# Mutational analysis of a minibinder against a bacterial anti-anti-sigma factor

The starting design was a 93-residue minibinder with four helices, and it could not be placed with confidence on its target, a bacterial anti-anti-sigma factor. All structures were computed, and every gain, loss or tie in binding was judged by calculation rather than by experiment.

Target sequence: MDRVPILRLQDYLLVTIQVELHDQLAVTLQDDLTQTLSRTHASGVLIDISALEIVDSFIGRTLAHIAAMARVMDANTVIVGMRPAVAITLVELGMTLDGINTALNVDKGMALLRDLGSEGLETDDA

Starting design: MSEEFRELLEEYREQMREAVRRGDDEEVRRLAEEALDRLVNAKNPEQRAEAIALLKSLLEVVEEEGDGETAWEIFLEALQEYQRRYPGFRRSQ

Here is the predicted structure of the unmutated complex.
Amino acid sequence: MDRVPILRLQDYLLVTIQVELHDQLAVTLQDDLTQTLSRTHASGVLIDISALEIVDSFIGRTLAHIAAMARVMDANTVIVGMRPAVAITLVELGMTLDGINTALNVDKGMALLRDLGSEGLETDDA
Amino acid sequence: MSEEFRELLEEYREQMREAVRRGDDEEVRRLAEEALDRLVNAKNPEQRAEAIALLKSLLEVVEEEGDGETAWEIFLEALQEYQRRYPGFRRSQ
């Protein structure tokens, strides 16, 4: 069974979405991400979608679900590498506004995660 | 969608095309912010649909021009600023 690799990058996880993210692969990715977040206590997830030229409502919902799940586990999600055509589809689906952060590339995504983490530390003193 | 709004979309598309072609980063940002302002200030489903149509039209122009990486980055920066500035923008719409 194919799996989407999850790479550890310091306190963050990096996931690269290739074409062919079908139902079974998406479910497996969500499960793997949940387990990895729980095990590592990573504070951020970077999702690289630069390989996606076309997205549909299924992929949009999958990305939104991953971001929501990560947020429950106190991890911020940033989507990087988004092409304009993909952005158009996500805007039409309403996904760009549902708690999903974006950045141009991995480097800028990591910078955004650092900024978001600093904001979280200021509001969470437990 | 009204025919008047469709004519307005064509005008915005032309403005964005010219801005991208001449590298006018400030004009690209202004146009992106106008679309985002309409989305943030939308009070009903029709206004929201119009704001999305405008945003979609501008993004299509950015993709069409081929040298859109800078314009795309400007759009992304504006989107991030609006998400941060308007928390309701990031929550359930």

Each design was built on, and compared with, the best one so far, called the incumbent. Mutations always refer to the binder and were carried forward only when their design became the incumbent.

## 1. L55E/E60Q

L55E/E60Q was predicted to bind worse than the starting design. Both mutations lay in helix 3, where one exchanged a hydrophobic side chain for an acid and the other neutralized an acid. Neither design had a reliable binding mode, so the loss could not be traced to contacts.

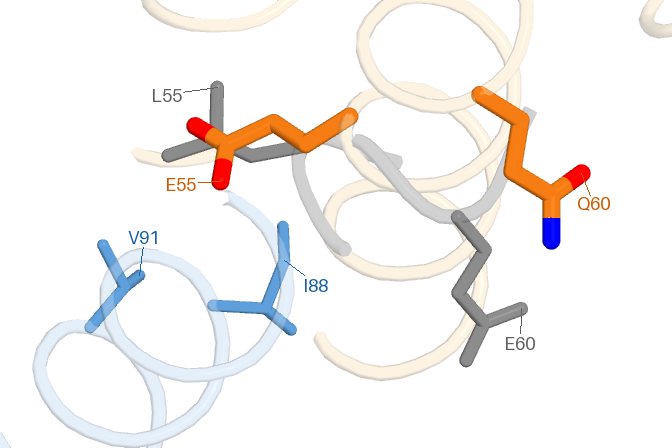
L55E/E60Q near target Ile88 and Val91, with old side chains in gray, new ones in orange and target residues in blue. Here and below, any dashes link polar atoms that lie close in one sampled model; only those that persist from model to model count as bonds in the text.

## 2. L39K/E73L

With L39K/E73L, predicted affinity fell. Helix 2 gained a positive charge in place of a leucine, while helix 4 gave up a negative charge. The position on the target remained uncertain, leaving no contacts to explain the result.

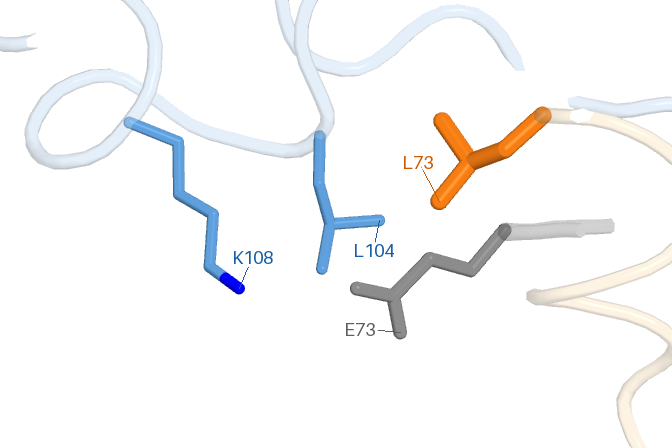
E73L with target Leu104 and Lys108.

## 3. L55G/W72Q/F89K/R90L

L55G/W72Q/F89K/R90L was disfavored by the calculation. It removed a leucine from helix 3 and two aromatic side chains from helix 4, where an arginine also became leucine. Glycine tends to destabilize helices and may have contributed, but no dependable complex emerged and no mutation was tested alone.

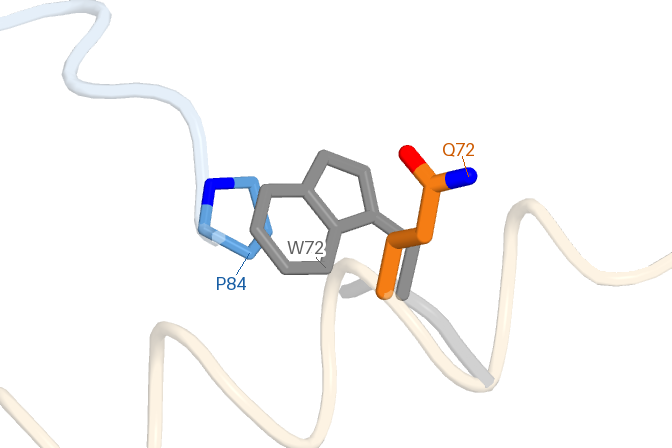
W72Q beside target Pro84, with the old binder laid onto the new pose.

## 4. L55F/L59P/E73R/Q83H

The design L55F/L59P/E73R/Q83H was inferior by the score. Helix 3 received an aromatic ring and a proline, which cannot donate a backbone hydrogen bond, and helix 4 received a charge reversal and a histidine. Placement was again too uncertain to interpret.

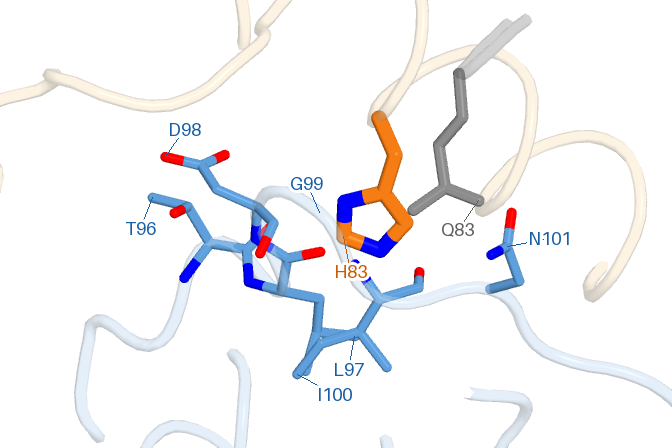
Q83H alongside the target segment from Thr96 to Asn101.

## 5. L55E/L59P

L55E/L59P left predicted affinity essentially unchanged, and the starting design remained the incumbent. The model did, however, settle on a binding mode. Binder Pro59 in helix 3 rested against target Pro84 and Ile88, a nonpolar patch suited to its ring, while binder Glu55 found no consistent partner. A defined position alone thus brought no predicted gain.

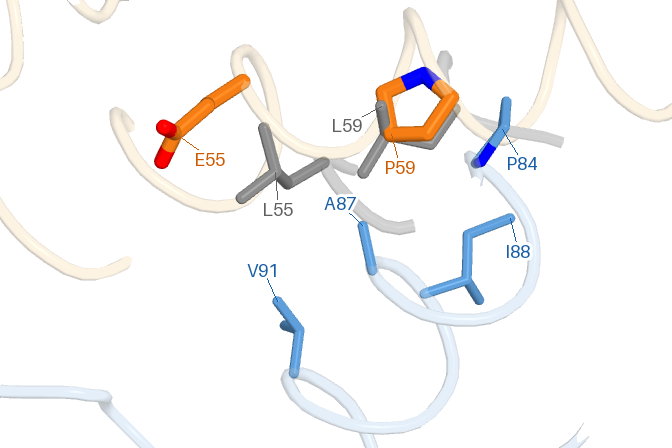
L55E/L59P with target Pro84, Ala87, Ile88 and Val91.

## 6. L59F/E60D/L76M/Q93I

L59F/E60D/L76M/Q93I produced a predicted loss. It enlarged one side chain and shortened its neighbor in helix 3, put a flexible methionine in helix 4 and made the last residue hydrophobic. Like the incumbent, it could not be docked reliably, so the cause stayed unresolved.

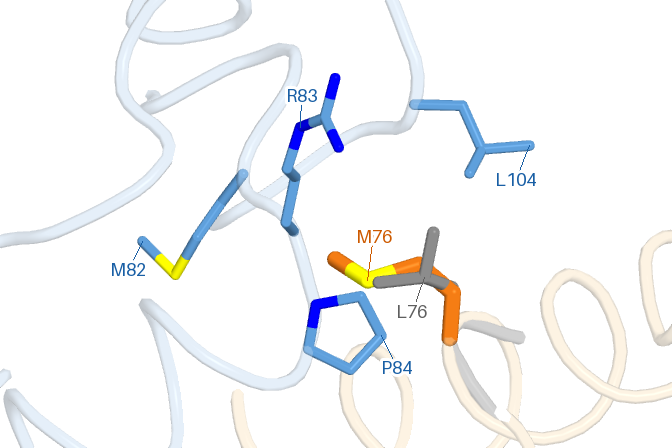
L76M near target Met82, Arg83, Pro84 and Leu104, with the old binder laid onto the new pose.

## 7. K56R/L79W

K56R/L79W was predicted to bind far better and became the incumbent. Where the starting design had no settled interface, helices 3 and 4 now engaged the target helix that includes Pro84 through Glu92.

Binder Arg56 lay against target Ile88 and formed a salt bridge with target Glu92. Arginine keeps the charge of lysine but ends in a broad, flat group that can both cover a nonpolar neighbor and pair with a carboxylate. Binder Trp79 packed against target Ala87 and Val91, offering these small hydrophobic residues more surface than leucine could. Together the two mutations plausibly anchored both binder helices, although their separate contributions were not established.

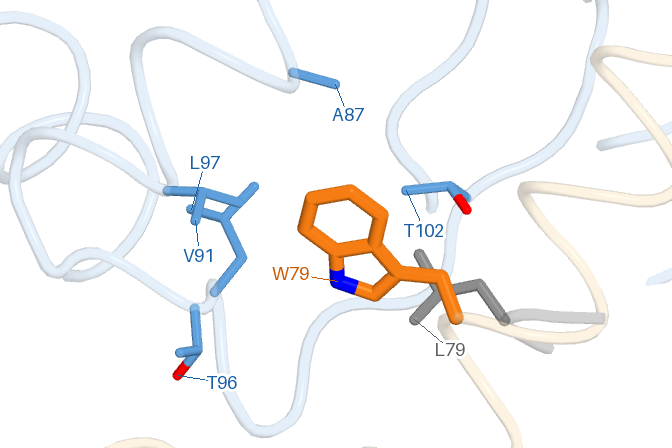
L79W among target Ala87, Val91, Thr96, Leu97 and Thr102.

## 8. Q15R/L59A

Q15R/L59A lowered predicted affinity. Binder position 15 in helix 1 had no lasting contact with the target as either residue. Binder Ala59 still reached target Pro84 and Ile88, as leucine had, but with a smaller side chain, and binder Leu39 lost its contact with target Val91. Thinner packing may have mattered, though an indirect effect of Arg15 could not be excluded.

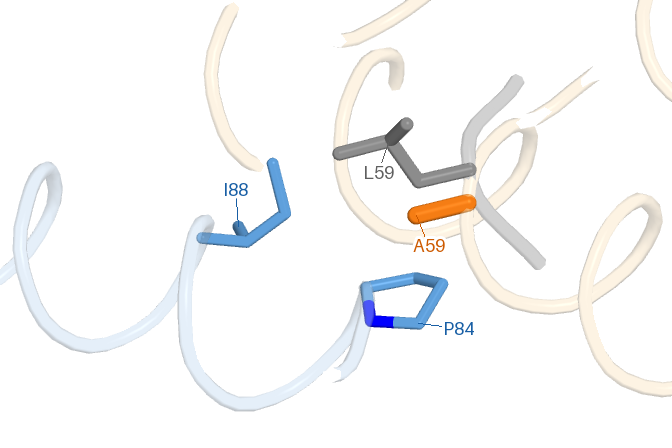
L59A opposite target Pro84 and Ile88.

## 9. L59A/W72Q/P87I

L59A/W72Q/P87I was favored by the calculation, and all three mutations were carried forward. Binder Ala59 kept the contact with target Pro84 but not with Ile88. Binder Trp72 had covered target Met82, Arg83, Pro84 and Ala87 and donated a hydrogen bond to the Met82 backbone, whereas Gln72 touched only Pro84. Binder Ile87, replacing a proline in helix 4 that had no regular partner, grazed target Thr96 and Asp98.

New contacts appeared elsewhere. Binder Arg56 formed a hydrogen bond to target Thr89, binder Glu63 formed one to the backbone of target Ala85, and binder Phe75 met target Pro84. Binder Leu39 again lost target Val91. Smaller side chains around Pro84 may have let the binder reseat, and removing proline may have steadied helix 4. Since L59A had also been part of a predicted loss in design 8, the gain could be credited only to the combination.

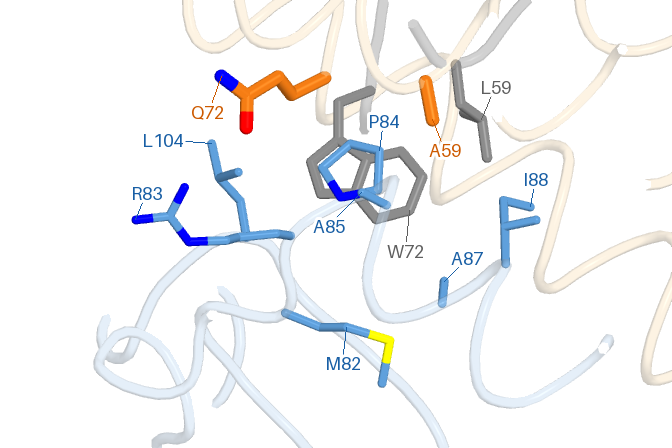
L59A/W72Q around target Met82, Arg83, Pro84, Ala85, Ala87, Ile88 and Leu104.

## 10. A59I/Q80H/R90Y

A59I/Q80H/R90Y was inferior to the incumbent by the score. Binder Ile59 added a contact with target Ile88. Binder Tyr90 packed against target Leu90, Val91 and Leu97, where arginine had only brushed Gly94 and Thr96. Binder His80 kept a hydrogen bond to target Thr102 and touched Ala103, but lost glutamine's bond to the Thr102 backbone and its packing with Asn101.

Binder Leu39, Ile52 and Trp79 also gained nonpolar contacts, yet the hydrogen bonds from binder Arg56 to target Thr89 and from binder Glu63 to target Ala85 disappeared, as did the packing of Glu63 on target Pro84. The added bulk may have shifted the binder, trading well-aligned polar contacts for less useful packing.

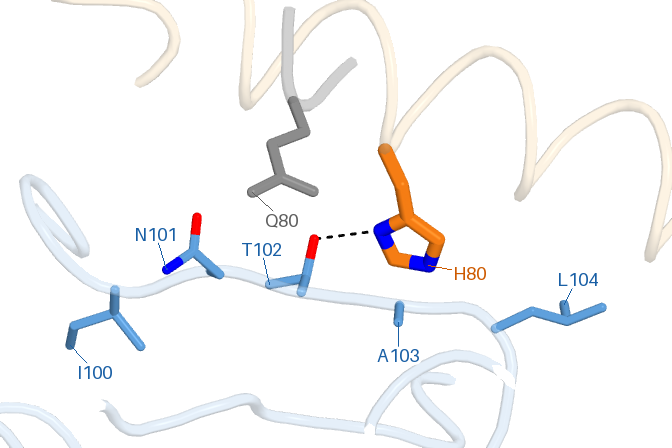
Q80H beside the target segment from Ile100 to Leu104.

## 11. L39A/Q83M

Predicted affinity fell with L39A/Q83M. Shortening binder Leu39 in helix 2 removed a marginal contact with target Val91. Binder Gln83 in helix 4 had lightly touched the target loop at Met95, Thr96 and Leu97, whereas methionine leaned on Val91 instead. An amide may suit the exposed backbone of this loop better, although losing the leucine could also have loosened the binder's own fold.

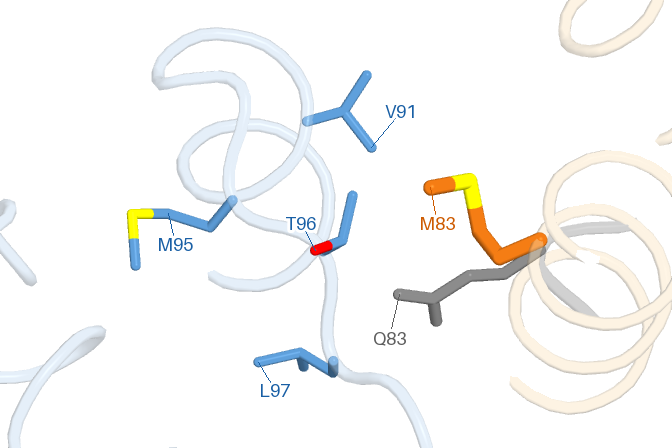
Q83M with target Val91, Met95, Thr96 and Leu97.

## 12. E63F/Q83V

E63F/Q83V caused a large predicted loss, and the binder could no longer be positioned with confidence. Binder Glu63 had packed against target Pro84 and accepted a hydrogen bond from the Ala85 backbone. Carboxylates suit the free backbone NH groups at the start of a helix, a role phenylalanine cannot fill. Valine at binder position 83 was also short, nonpolar and a poorer helix former than glutamine, so either mutation could have been responsible.

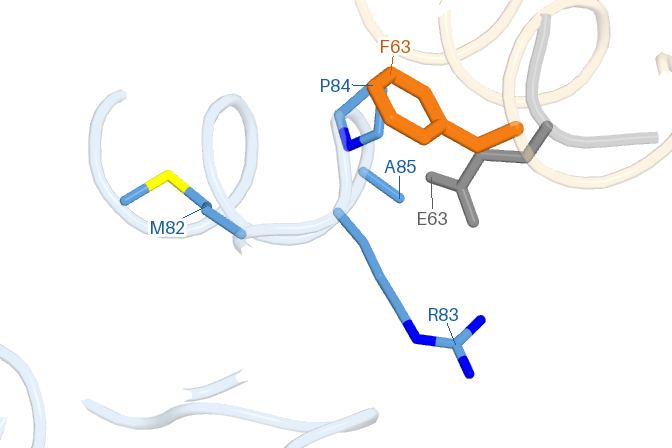
E63F near target Met82, Arg83, Pro84 and Ala85, with the variant laid onto the earlier design's pose.

## 13. F5A/E11R/V40L/V62I

F5A/E11R/V40L/V62I gave a predicted gain and became the incumbent. Binder positions 5 and 11 in helix 1 and 40 in helix 2 had no persistent target contact before or after. In helix 3, binder Ile62 only skimmed target Pro84, against which valine had packed.

The new contacts came from unmutated residues in helix 4. Binder Trp79 formed a hydrogen bond to the backbone of target Ala87, binder Gln83 formed one to the backbone of target Met95, and binder Tyr82 packed against target Val91. Binder Leu76 lost its contact with target Pro84. The benefit was therefore probably indirect, perhaps through repacking of the helical bundle, and no single mutation could be credited.

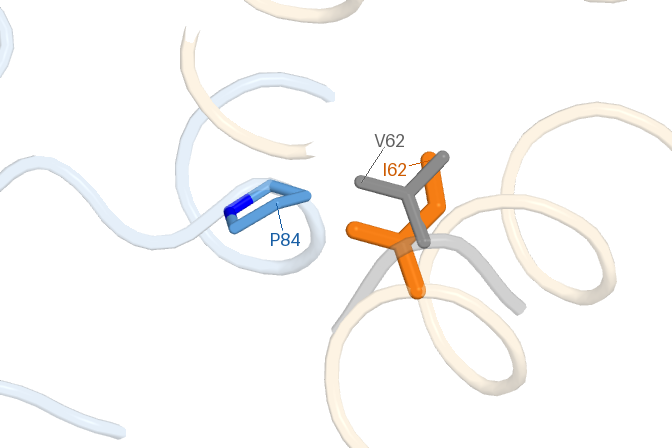
V62I next to target Pro84.

## 14. E27A/K43E

E27A/K43E was about equal to the incumbent by the score and was not retained. Neither binder position 27 in helix 2 nor position 43 in the following loop engaged the target with either side chain. The tie was consistent with tolerance of charge changes at these sites.

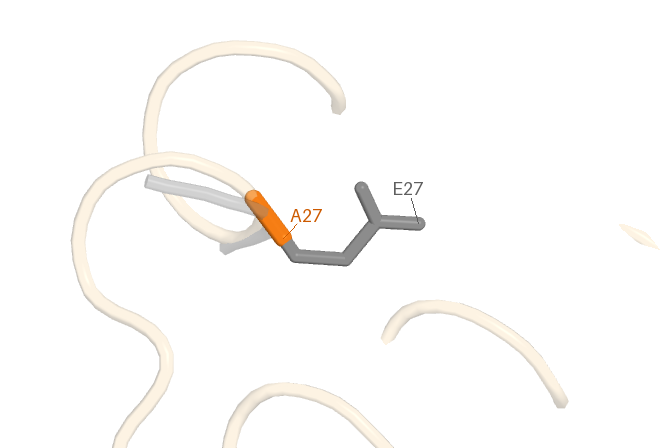
E27A, with no target residue close enough to be drawn.

## 15. D67N/T70P/W79F/E81D

D67N/T70P/W79F/E81D was predicted to bind worse. Binder Phe79 preserved tryptophan's packing against target Met82, Ala87 and Val91 but, lacking the indole NH, lost the hydrogen bond to the Ala87 backbone. This was the likeliest direct cause. Binder positions 67, 70 and 81 stayed off the interface, although proline and aspartate could have weakened helix 4.

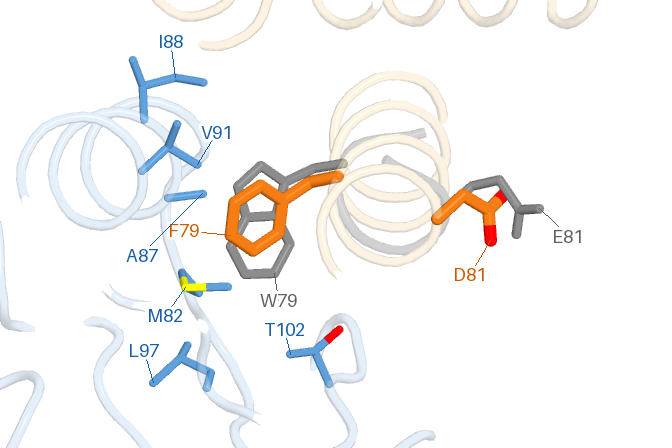
W79F/E81D with target Met82, Ala87, Ile88, Val91, Leu97 and Thr102.

## 16. Q72R/Q80L

Q72R/Q80L was strongly disfavored by the calculation. In helix 4, binder Arg72 kept the contact with target Pro84 and extended to Leu104, while binder Leu80 could not reproduce glutamine's hydrogen bond to target Thr102 and lost touch with the target. Binder Glu63 also lost its bond to the target Ala85 backbone, and binder Gln83 and Tyr86 no longer packed against target Thr96. Losses at both ends of the interface suggested that the binder had shifted, whether from the longer, charged arginine, the missing amide or both.

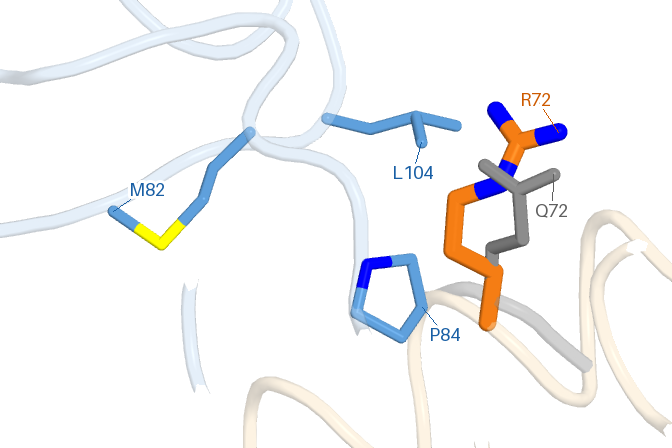
Q72R near target Met82, Pro84 and Leu104.

## 17. R48L/E63W/F75Y

With R48L/E63W/F75Y, predicted affinity fell sharply, and the binding mode became uncertain. The mutations removed the groups in helix 3 that had hydrogen-bonded to the target backbone, binder Arg48 at Val91 and binder Glu63 at Ala85. They also added a hydroxyl to binder Phe75, which had rested on nonpolar target Pro84 and Ile88. As in design 12, an aromatic residue at binder position 63 accompanied a large predicted loss, though never as the only mutation.

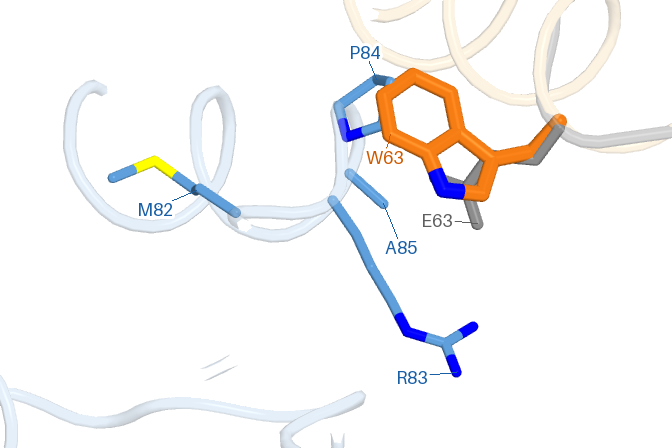
E63W near target Met82, Arg83, Pro84 and Ala85, with the variant laid onto the earlier design's pose.

## 18. L55N/A59L

L55N/A59L was predicted to bind far worse and had no trustworthy placement. Binder Leu55 had packed against target Ile88, a role ill suited to polar asparagine, which is also a weak helix former. Leucine at binder position 59 may have crowded target Pro84, where alanine had fitted. It had been accommodated in design 7, however, so any such crowding would have depended on the later mutations.

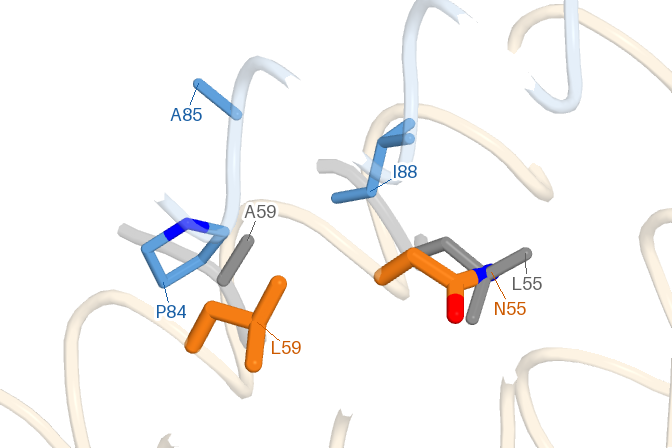
L55N/A59L opposite target Pro84, Ala85 and Ile88.

## Final design and target preferences

The best design overall was design 13, which carried F5A/E11R/V40L/K56R/L59A/V62I/W72Q/L79W/P87I. It was predicted to bind far better than the starting design, with a confidently modelled interface formed by helices 3 and 4.

Final sequence: MSEEARELLERYREQMREAVRRGDDEEVRRLAEEALDRLLNAKNPEQRAEAIALLRSLAEVIEEEGDGETAQEIFLEAWQEYQRRYIGFRRSQ

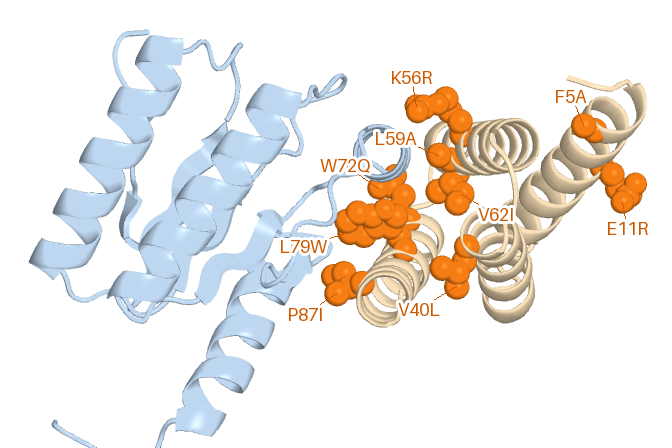
The whole final complex, with the target in pale blue, the binder in pale orange and side chains that differ from the start as orange spheres.

The predictions favored hydrophobic cover for target Pro84, Ala87, Ile88 and Val91, supplied chiefly by binder Leu55, Phe75, Trp79 and Tyr82. Tryptophan suited position 79 because it combined packing with a hydrogen bond to the target backbone. Beside target Pro84, the favored combination had alanine at binder position 59 and glutamine at 72.

Around this patch, the predictions favored polar partners: binder Arg56 for target Thr89 and Glu92, Glu63 for the Ala85 backbone, Arg48 for the Val91 backbone, Gln80 for Thr102, and Gln83 for the Met95 and Thr96 backbone. Binder Tyr86 and Ile87 covered target Thr96. Salt bridges from binder Glu73 to target Lys108 and from binder Arg91 to target Asp98 completed the modelled interface.

The calculations argued against aromatic residues at binder position 63, nonpolar replacements for Gln80 or Gln83, loss of Leu55, and renewed bulk at 59 or 72 once the binder had reseated. Because every design changed several residues, these preferences remained inferences. Across the series, extra packing did not compensate in the predictions when hydrogen bonds to the target backbone were lost.